Designing a minibinder against Mobiluncus mulieris shikimate kinase

A tryptophan at the junction of a loop and a helix is the landmark of this site on shikimate kinase from Mobiluncus mulieris. Nonpolar side chains surround it, while acidic residues line another part of the site. The binder is a mostly helical protein of 93 residues. All structures and effects on binding here are a prediction model's presumably sensible guesses, and none has been measured.

Target sequence: MMASHLALVSLPGAHLVDLARLLGERSGWPVIEVHEAADLLKADLTQPGIWVLPSNILETPVANRVEEFQVEGGRLIFVSMTWEDSWKAATAGMAPHESGLPWRATYRQLARERMRCLRKLADSEVSGNGTLAEVADRIEAEFGGKPV

Starting binder sequence: NKLNLRIPKEQLKKILKGLEQYKKNLVKYYEDDPELVKRIEKAFADIVKEFKKMKKEFYKLSEILKVIRKALDKYKLSEAIFKATEFIVNIMF

Computed backbone of the complex, before any changes:
């Protein structure tokens, strides 16, 4: 019987790699970082582990690969965060915006739509609020205490 | 960093939807300057035309941004508008 494997997705800035590394440390499962969505087109979706997915997985043909992962017994978890926290992370280290251009408002609109779509695609949603340990505890509770 | 990301051509439609939302917000932001609004609308229309010509299976993000930069420069739009447009495109990936 093939073991389940896990994939994590969120908005930009969710620190999913750090979370996946903690889960991997606790479980003994390898961490598989997918740095760009195009890499999913060629990936071995049967490789067990804790997959970290980029946020732009909602369009075909990449979305079809994510669905194939789920059909093969993989679980996709949306690790939720607010659009405000994502905005802060995405603009960290940038000089204060001085022009008053409407990019924050545009980011909010795009992030809210992406969250809606990720909730629809994911098998589960887990709050990303709190410490990495608290988030990892929530994910482990979803899977009966130990990732497979 | 992200400039070497390989973007499937199917995701160009998603980029255009995000750019359309940004254009609408930008036009509202500059609504009291109709000549600037006209240049913004022309630049984004040119981006749409150029994206429709793009037929390769993949594009580097840098190639996509070059198309955008060229259209904004043609209509004398500011570096600030380009930087914000670049940011909007980057957050899709």
């Amino acid at each position: 019987m093939m073991a389940s494997h896990l994939a994590l997705v969120s908005l930009p800035g969710a620190h999913l790699v750090d979370l996946a590394r903690l889960l991997g440390e606790r479980s003994g499962w390898p961490v598989i970082e997918v740095h760009e969505a195009a890499d999913l087109l060629k990936a071995d979706l049967t490789q067990p582990g804790i997959w970290v997915l980029p946020s732009n997985i909602l369009e075909t043909p990449v979305a079809n690969r994510v669905e194939e992962f789920q059909v093969e017994g993989g679980r996709l978890i949306f690790v939720s965060m607010t659009w405000e926290d994502s905005w802060k992370a995405a603009t960290a280290g940038m000089a204060p915006h001085e022009s008053g251009l409407p990019w924050r408002a545009t980011y909010r609109q795009l992030a809210r739509e992406r969250m809606r779509c990720l909730r629809k695609l994911a098998d589960s949603e887990v709050s990303g609020n709190g410490t990495l340990a608290e988030v990892a505890d929530r994910i482990e509770a979803e899977f009966g205490g130990k990732p497979v | 960093n992200k400039l070497n990301l390989r973007i499937p051509k199917e995701q160009l439609k998603k980029i255009l939807k995000g750019l359309e939302q940004y254009k609408k917000n930008l036009v509202k932001y500059y609504e009291d300057d109709p000549e600037l609004v006209k240049r913004i609308e022309k630049a984004f229309a040119d981006i749409v035309k150029e994206f429709k010509k793009m037929k390769k299976e993949f594009y580097k993000l840098s190639e996509i941004l070059k198309v955008i930069r060229k259209a904004l420069d043609k209509y004398k739009l500011s570096e600030a508008i380009f930087k914000a447009t670049e940011f909007i495109v980057n957050i899709m990936f």

The starting binder is the initial working design. Its first variant, p.Leu5Phe, is predicted to impair binding. The binder's Leu5 sits in a loop against target Glu36, and with phenylalanine there the complex cannot be modelled reliably. A rigid ring may fit poorly beside this acidic residue, and leucine stays.

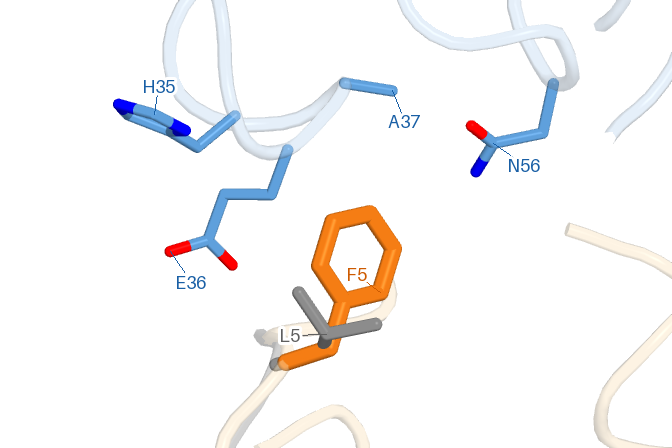
Substitution p.Leu5Phe is overlaid on the earlier pose near target His35, Glu36 and Asn56, with the old side chain gray, the new one orange and target residues blue. In every panel, a dashed line is a polar contact in that particular model; some don't hold up in repeat predictions, and the text doesn't count them.

With p.Gln21Val, in the binder's first helix, predicted affinity rises. Glutamine hydrogen-bonds to target Gln109. Valine gives up that bond but rests against both Gln109 and the neighboring Leu110, which suggests that nonpolar contact is worth more here than a bond that water could also supply. Val21 joins the working design.

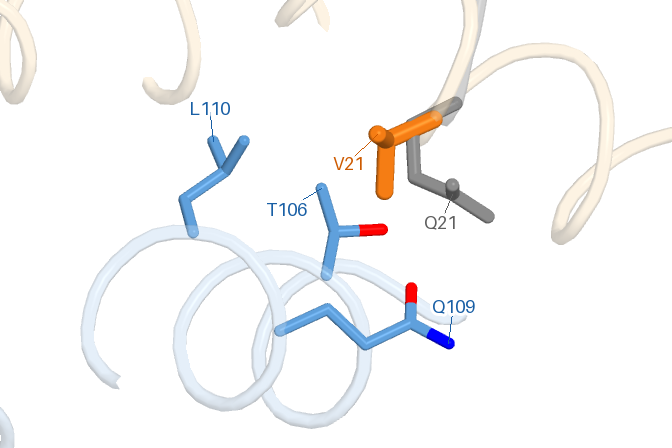
Substitution p.Gln21Val is shown with target Thr106, Gln109 and Leu110.

The variant p.Asn25Ser/p.Ile91Met underperforms badly in silico and is dropped. In the working design, Asn25 of the first helix touches target Pro102 and hydrogen-bonds to Thr106 and Gln109, while Ile91 of the fourth helix lies against target Tyr107. The variant has no trustworthy placement, so neither the shorter serine nor the more flexible methionine can be singled out as the cause.

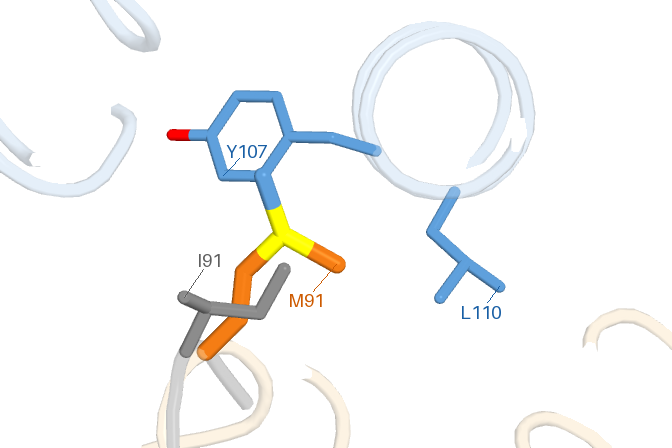
Substitution p.Ile91Met is shown with target Tyr107 and Leu110.

Predicted affinity falls steeply with p.Arg6Tyr/p.Glu10Ala/p.Gln11Lys. The binder's Arg6, on its first strand, forms salt bridges with target Glu36 and Asp39. In the first helix, Glu10 touches target Pro61, and Gln11 hydrogen-bonds to target Asn56 and leans on Glu59. Replacing all three plausibly dismantles this polar network, although the resulting model is too uncertain to show how. None is kept.

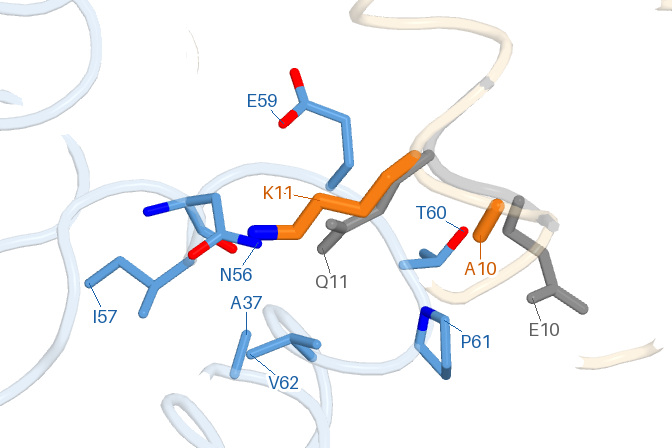
Substitutions p.Glu10Ala/p.Gln11Lys are overlaid on the earlier pose near target Asn56, Glu59, Thr60 and Pro61.

The substitution p.Asn25Gln is predicted to be harmful. Glutamine touches target Pro102 and Thr106 but loses the asparagine's hydrogen bonds to Thr106 and Gln109. Its extra methylene probably carries the amide out of register, leaving a polar group without partners. A new backbone hydrogen bond from binder Ile91 to target Arg114 does not make up the difference.

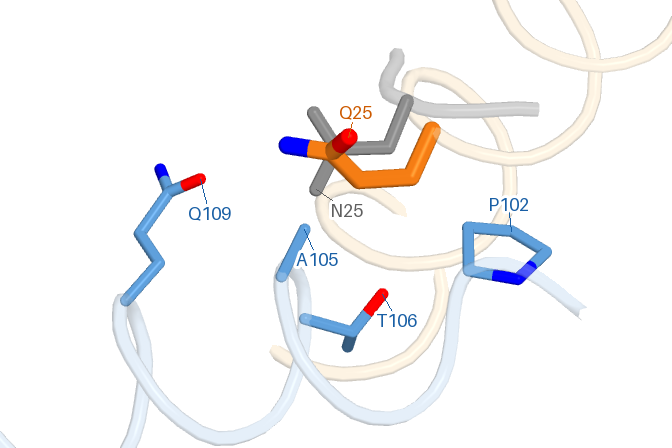
Substitution p.Asn25Gln is shown with target Pro102, Ala105, Thr106 and Gln109.

For p.Asn25Glu, predicted affinity is also lower than for the working design. Glutamate keeps the contact with target Pro102 and a hydrogen bond to Gln109, but not the bond to Thr106. Partly burying a charge beside the proline may be costly as well. Asparagine remains.

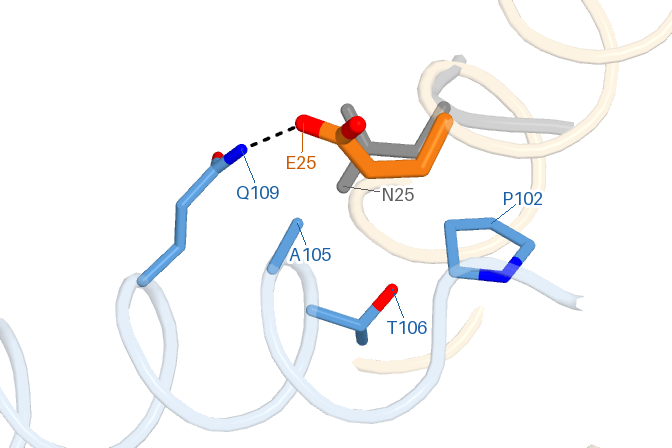
Substitution p.Asn25Glu is shown with target Pro102, Ala105, Thr106 and Gln109.

The combination p.Gln11His/p.Phe87Pro/p.Met92Phe underperforms in silico and is set aside. Histidine still meets target Glu59 but lacks the glutamine's hydrogen bonds to Asn56. In the binder's fourth helix, Phe87 lies among target Trp87, Thr91, Met94 and Trp103, whereas proline reaches only Trp103 and Tyr107 and may strain the helix. Binder Phe92 gains a backbone hydrogen bond to target Asn56, which methionine only grazes. The share of each substitution is unresolved.

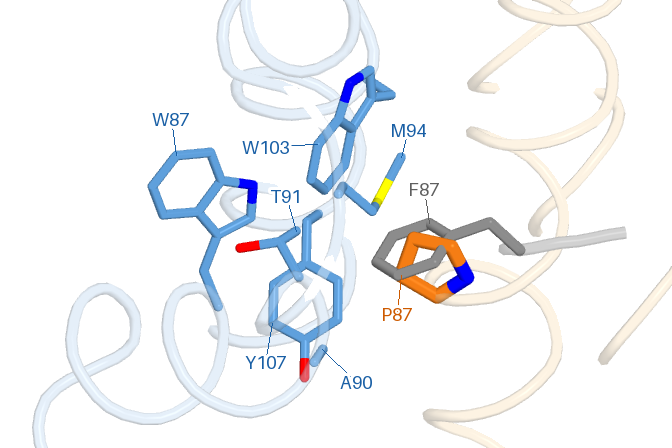
Substitution p.Phe87Pro is shown with target Trp87, Thr91, Met94, Trp103 and Tyr107.

On its own, p.Arg6Tyr is predicted to impair binding severely. The salt bridges to target Glu36 and Asp39 disappear, as does the backbone hydrogen bond to Glu36, and tyrosine merely brushes Ala38. Nearby, binder Glu10 leaves target Pro61 and binder Gln11 loses its bonds to target Asn56, although backbone bonds form at the binder's C-terminal end. Arginine appears to anchor this region by pairing its charge with the acidic patch, and it stays. Its loss could by itself account for the earlier result with p.Arg6Tyr/p.Glu10Ala/p.Gln11Lys.

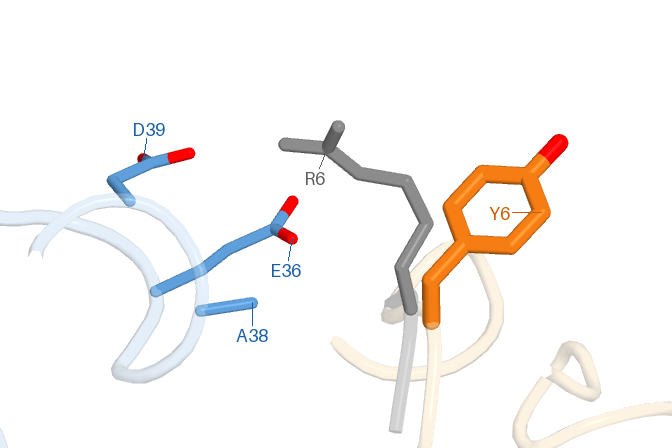
Substitution p.Arg6Tyr is shown with target Glu36, Ala38 and Asp39.

The variant p.Lys14Ser/p.Asn25Leu/p.Ala84Gly outperforms the working design in silico. In the first helix, Ser14 keeps the lysine's contact with target Glu59 and adds a hydrogen bond to it. Leu25 trades the asparagine's hydrogen bonds for packing across target Pro102, Ala105 and Thr106. Position 84, in the fourth helix, stays marginal, skimming target Leu101 before and Trp103 after. Leucine may suit its largely nonpolar patch because, unlike glutamine or glutamate, it has no polar group to satisfy, though its contribution is not isolated. All three substitutions carry forward.

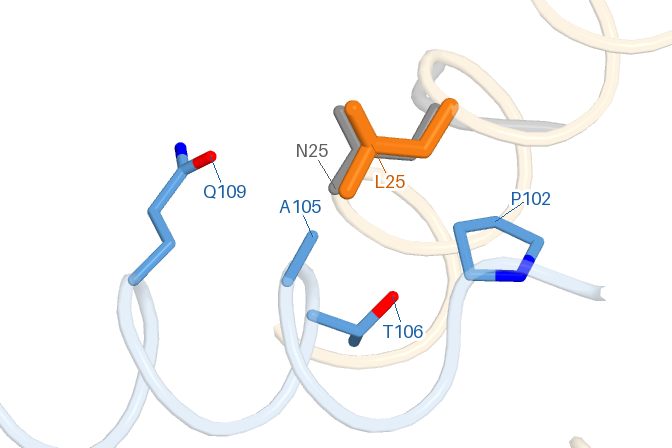
Substitution p.Asn25Leu is shown with target Pro102, Ala105, Thr106 and Gln109.

Predicted affinity is essentially unchanged by p.Ile91Leu. Leucine preserves the contact with target Tyr107 and also reaches target Ala90. The two isomers seem to cover this hydrophobic surface about equally well, and the working design retains isoleucine.

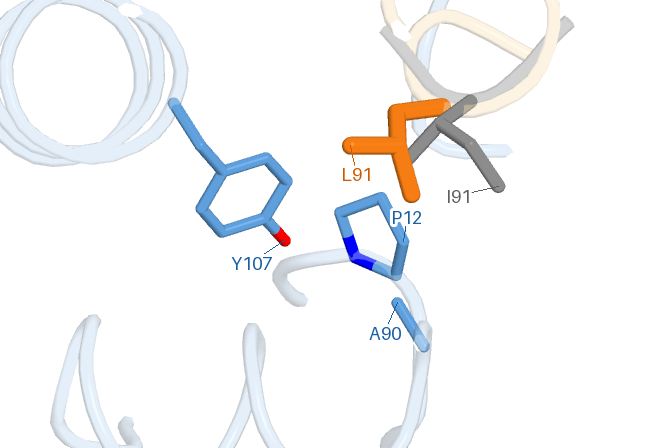
Substitution p.Ile91Leu is shown with target Pro12, Ala90 and Tyr107.

In the fourth helix, p.Ile81Val is predicted to be harmless but brings no advantage. Either side chain makes only glancing contact with target Leu101, so removing a methyl group probably matters little. Binder Tyr22 gains contact with target Trp103 without evident benefit, and the variant is not adopted.

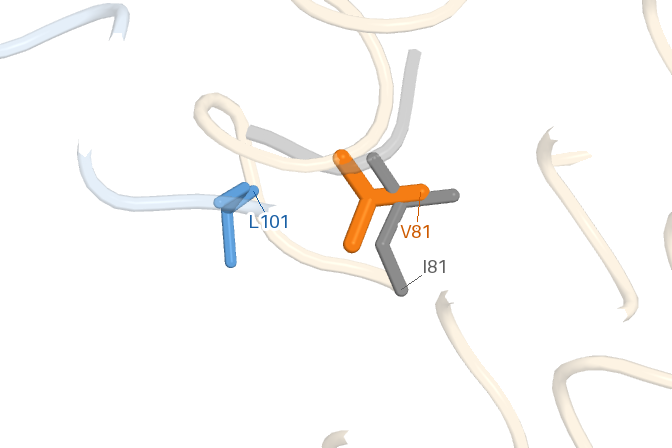
Substitution p.Ile81Val is shown with target Leu101.

With p.Leu26Tyr, in the first helix, predicted affinity falls. Both residues rest on target Pro102, so the local contacts do not explain the result. Binder Glu10 loses touch with target Thr60, which may mean that the larger ring nudges the helix. Leucine is retained.

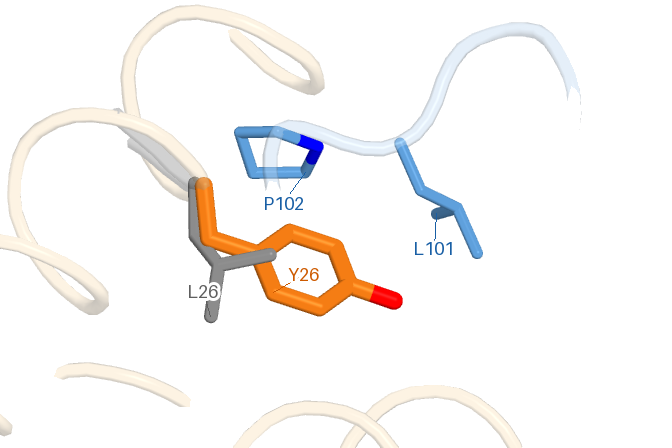
Substitution p.Leu26Tyr is shown with target Leu101 and Pro102.

The loop substitution p.Leu5Lys is predicted to improve binding. Lysine lies against target Glu36 just as leucine does, and elsewhere binder Met92 settles against target Arg114. No new salt bridge appears, but a flexible, positive side chain plausibly suits this acidic neighborhood better than leucine or phenylalanine. Lys5 enters the working design.

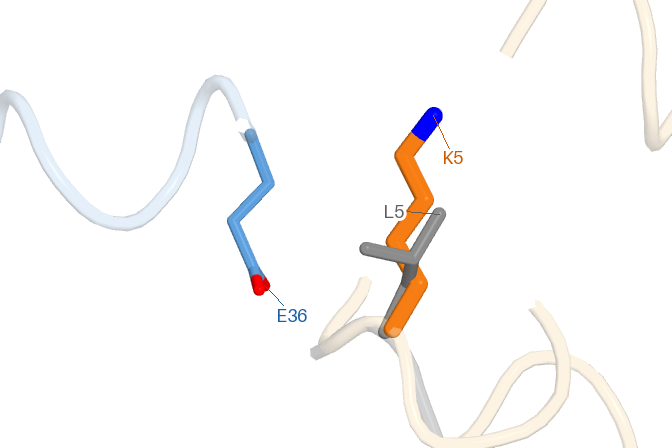
Substitution p.Leu5Lys is shown with target Glu36.

Predicted affinity is higher with p.Asp46Glu/p.Phe87Ile, and both are kept. Position 46, in the binder's second helix, has no lasting contact with the target in either form. Binder Ile87 holds on to target Trp87, Met94 and Trp103 while giving up Thr91 and Tyr107. Alongside, binder Ala80 gains a backbone hydrogen bond to target Trp103, and binder Ile88 meets target Leu110. A smaller side chain that, unlike proline, preserves helical hydrogen bonding may let the helix seat better, but the two substitutions are not tested apart.

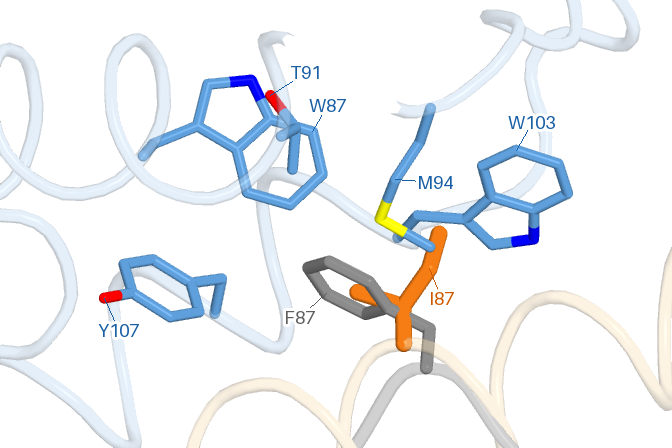
Substitution p.Phe87Ile is shown with target Trp87, Thr91, Met94, Trp103 and Tyr107.

The variant p.Asn1Ser/p.Gly18Ala/p.Asn90Leu is predicted to be helpful and becomes the working design. The binder's first residue makes no stable contact either way. In the first helix, Ala18 packs against target Leu110, which glycine hardly reaches, and alanine generally favors helix formation. In the fourth helix, Leu90 engages target Met94, where asparagine has no consistent partner. Binder Ile91 also picks up target Thr91 and Met94 as binder Ile87 releases Met94, and binder Tyr22 hydrogen-bonds to target Trp103. The added nonpolar contact is a likely explanation, though the credit belongs to the set.

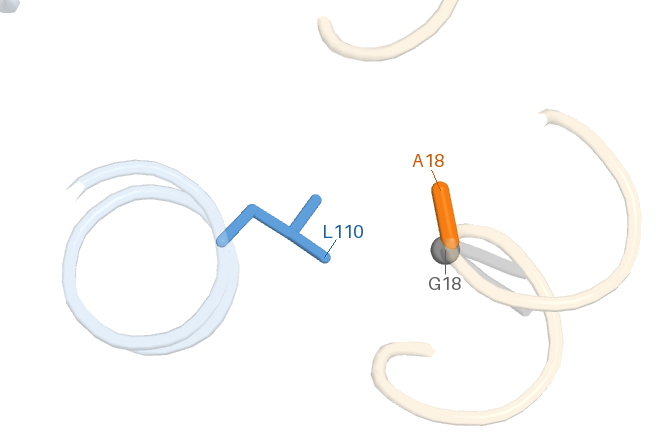
Substitution p.Gly18Ala is shown with target Leu110.

This design is the best overall and far outperforms the starting binder in silico. It carries p.Asn1Ser/p.Leu5Lys/p.Lys14Ser/p.Gly18Ala/p.Gln21Val/p.Asn25Leu/p.Asp46Glu/p.Ala84Gly/p.Phe87Ile/p.Asn90Leu.

Final binder sequence: SKLNKRIPKEQLKSILKALEVYKKLLVKYYEDDPELVKRIEKAFAEIVKEFKKMKKEFYKLSEILKVIRKALDKYKLSEAIFKGTEIIVLIMF

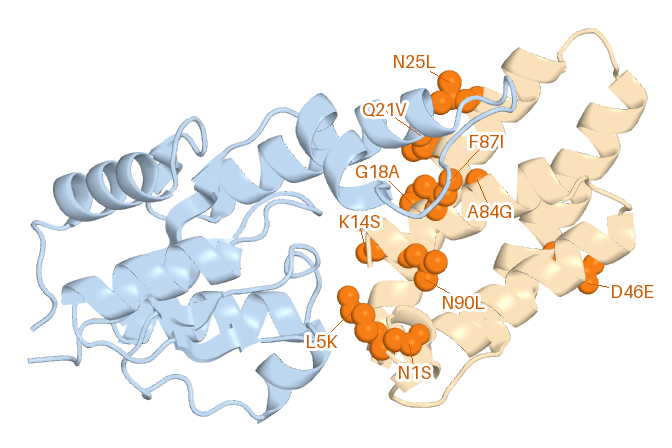
The whole final complex is shown with the target pale blue, the binder pale orange and side chains that differ from the start as orange spheres.

On the polar side of this site, the predictions favor arginine at binder position 6, paired with target Glu36 and Asp39, and lysine beside it at position 5. They are also consistent with keeping hydrogen-bonding side chains at binder positions 11 and 14, glutamine for target Asn56 and serine for target Glu59, although neither is tested alone.

Around target Trp103, the predictions favor small and medium aliphatic side chains. The binder's first helix offers Ala18, Val21, Leu25 and Leu26 to the target stretch from Pro102 to Leu110, with binder Tyr22 bonding to the tryptophan. The fourth helix offers Ile87, Leu90 and either isoleucine or leucine at 91 to the patch formed by target Trp87, Met94, Trp103 and Tyr107. Of the substitutions adopted on this side, only Val21 has a predicted benefit established on its own.

Above all, the predictions argue against trading the binder's Arg6 for tyrosine. They also disfavor phenylalanine at 5, tyrosine at 26, glutamine or glutamate at 25 and, less certainly, proline at 87.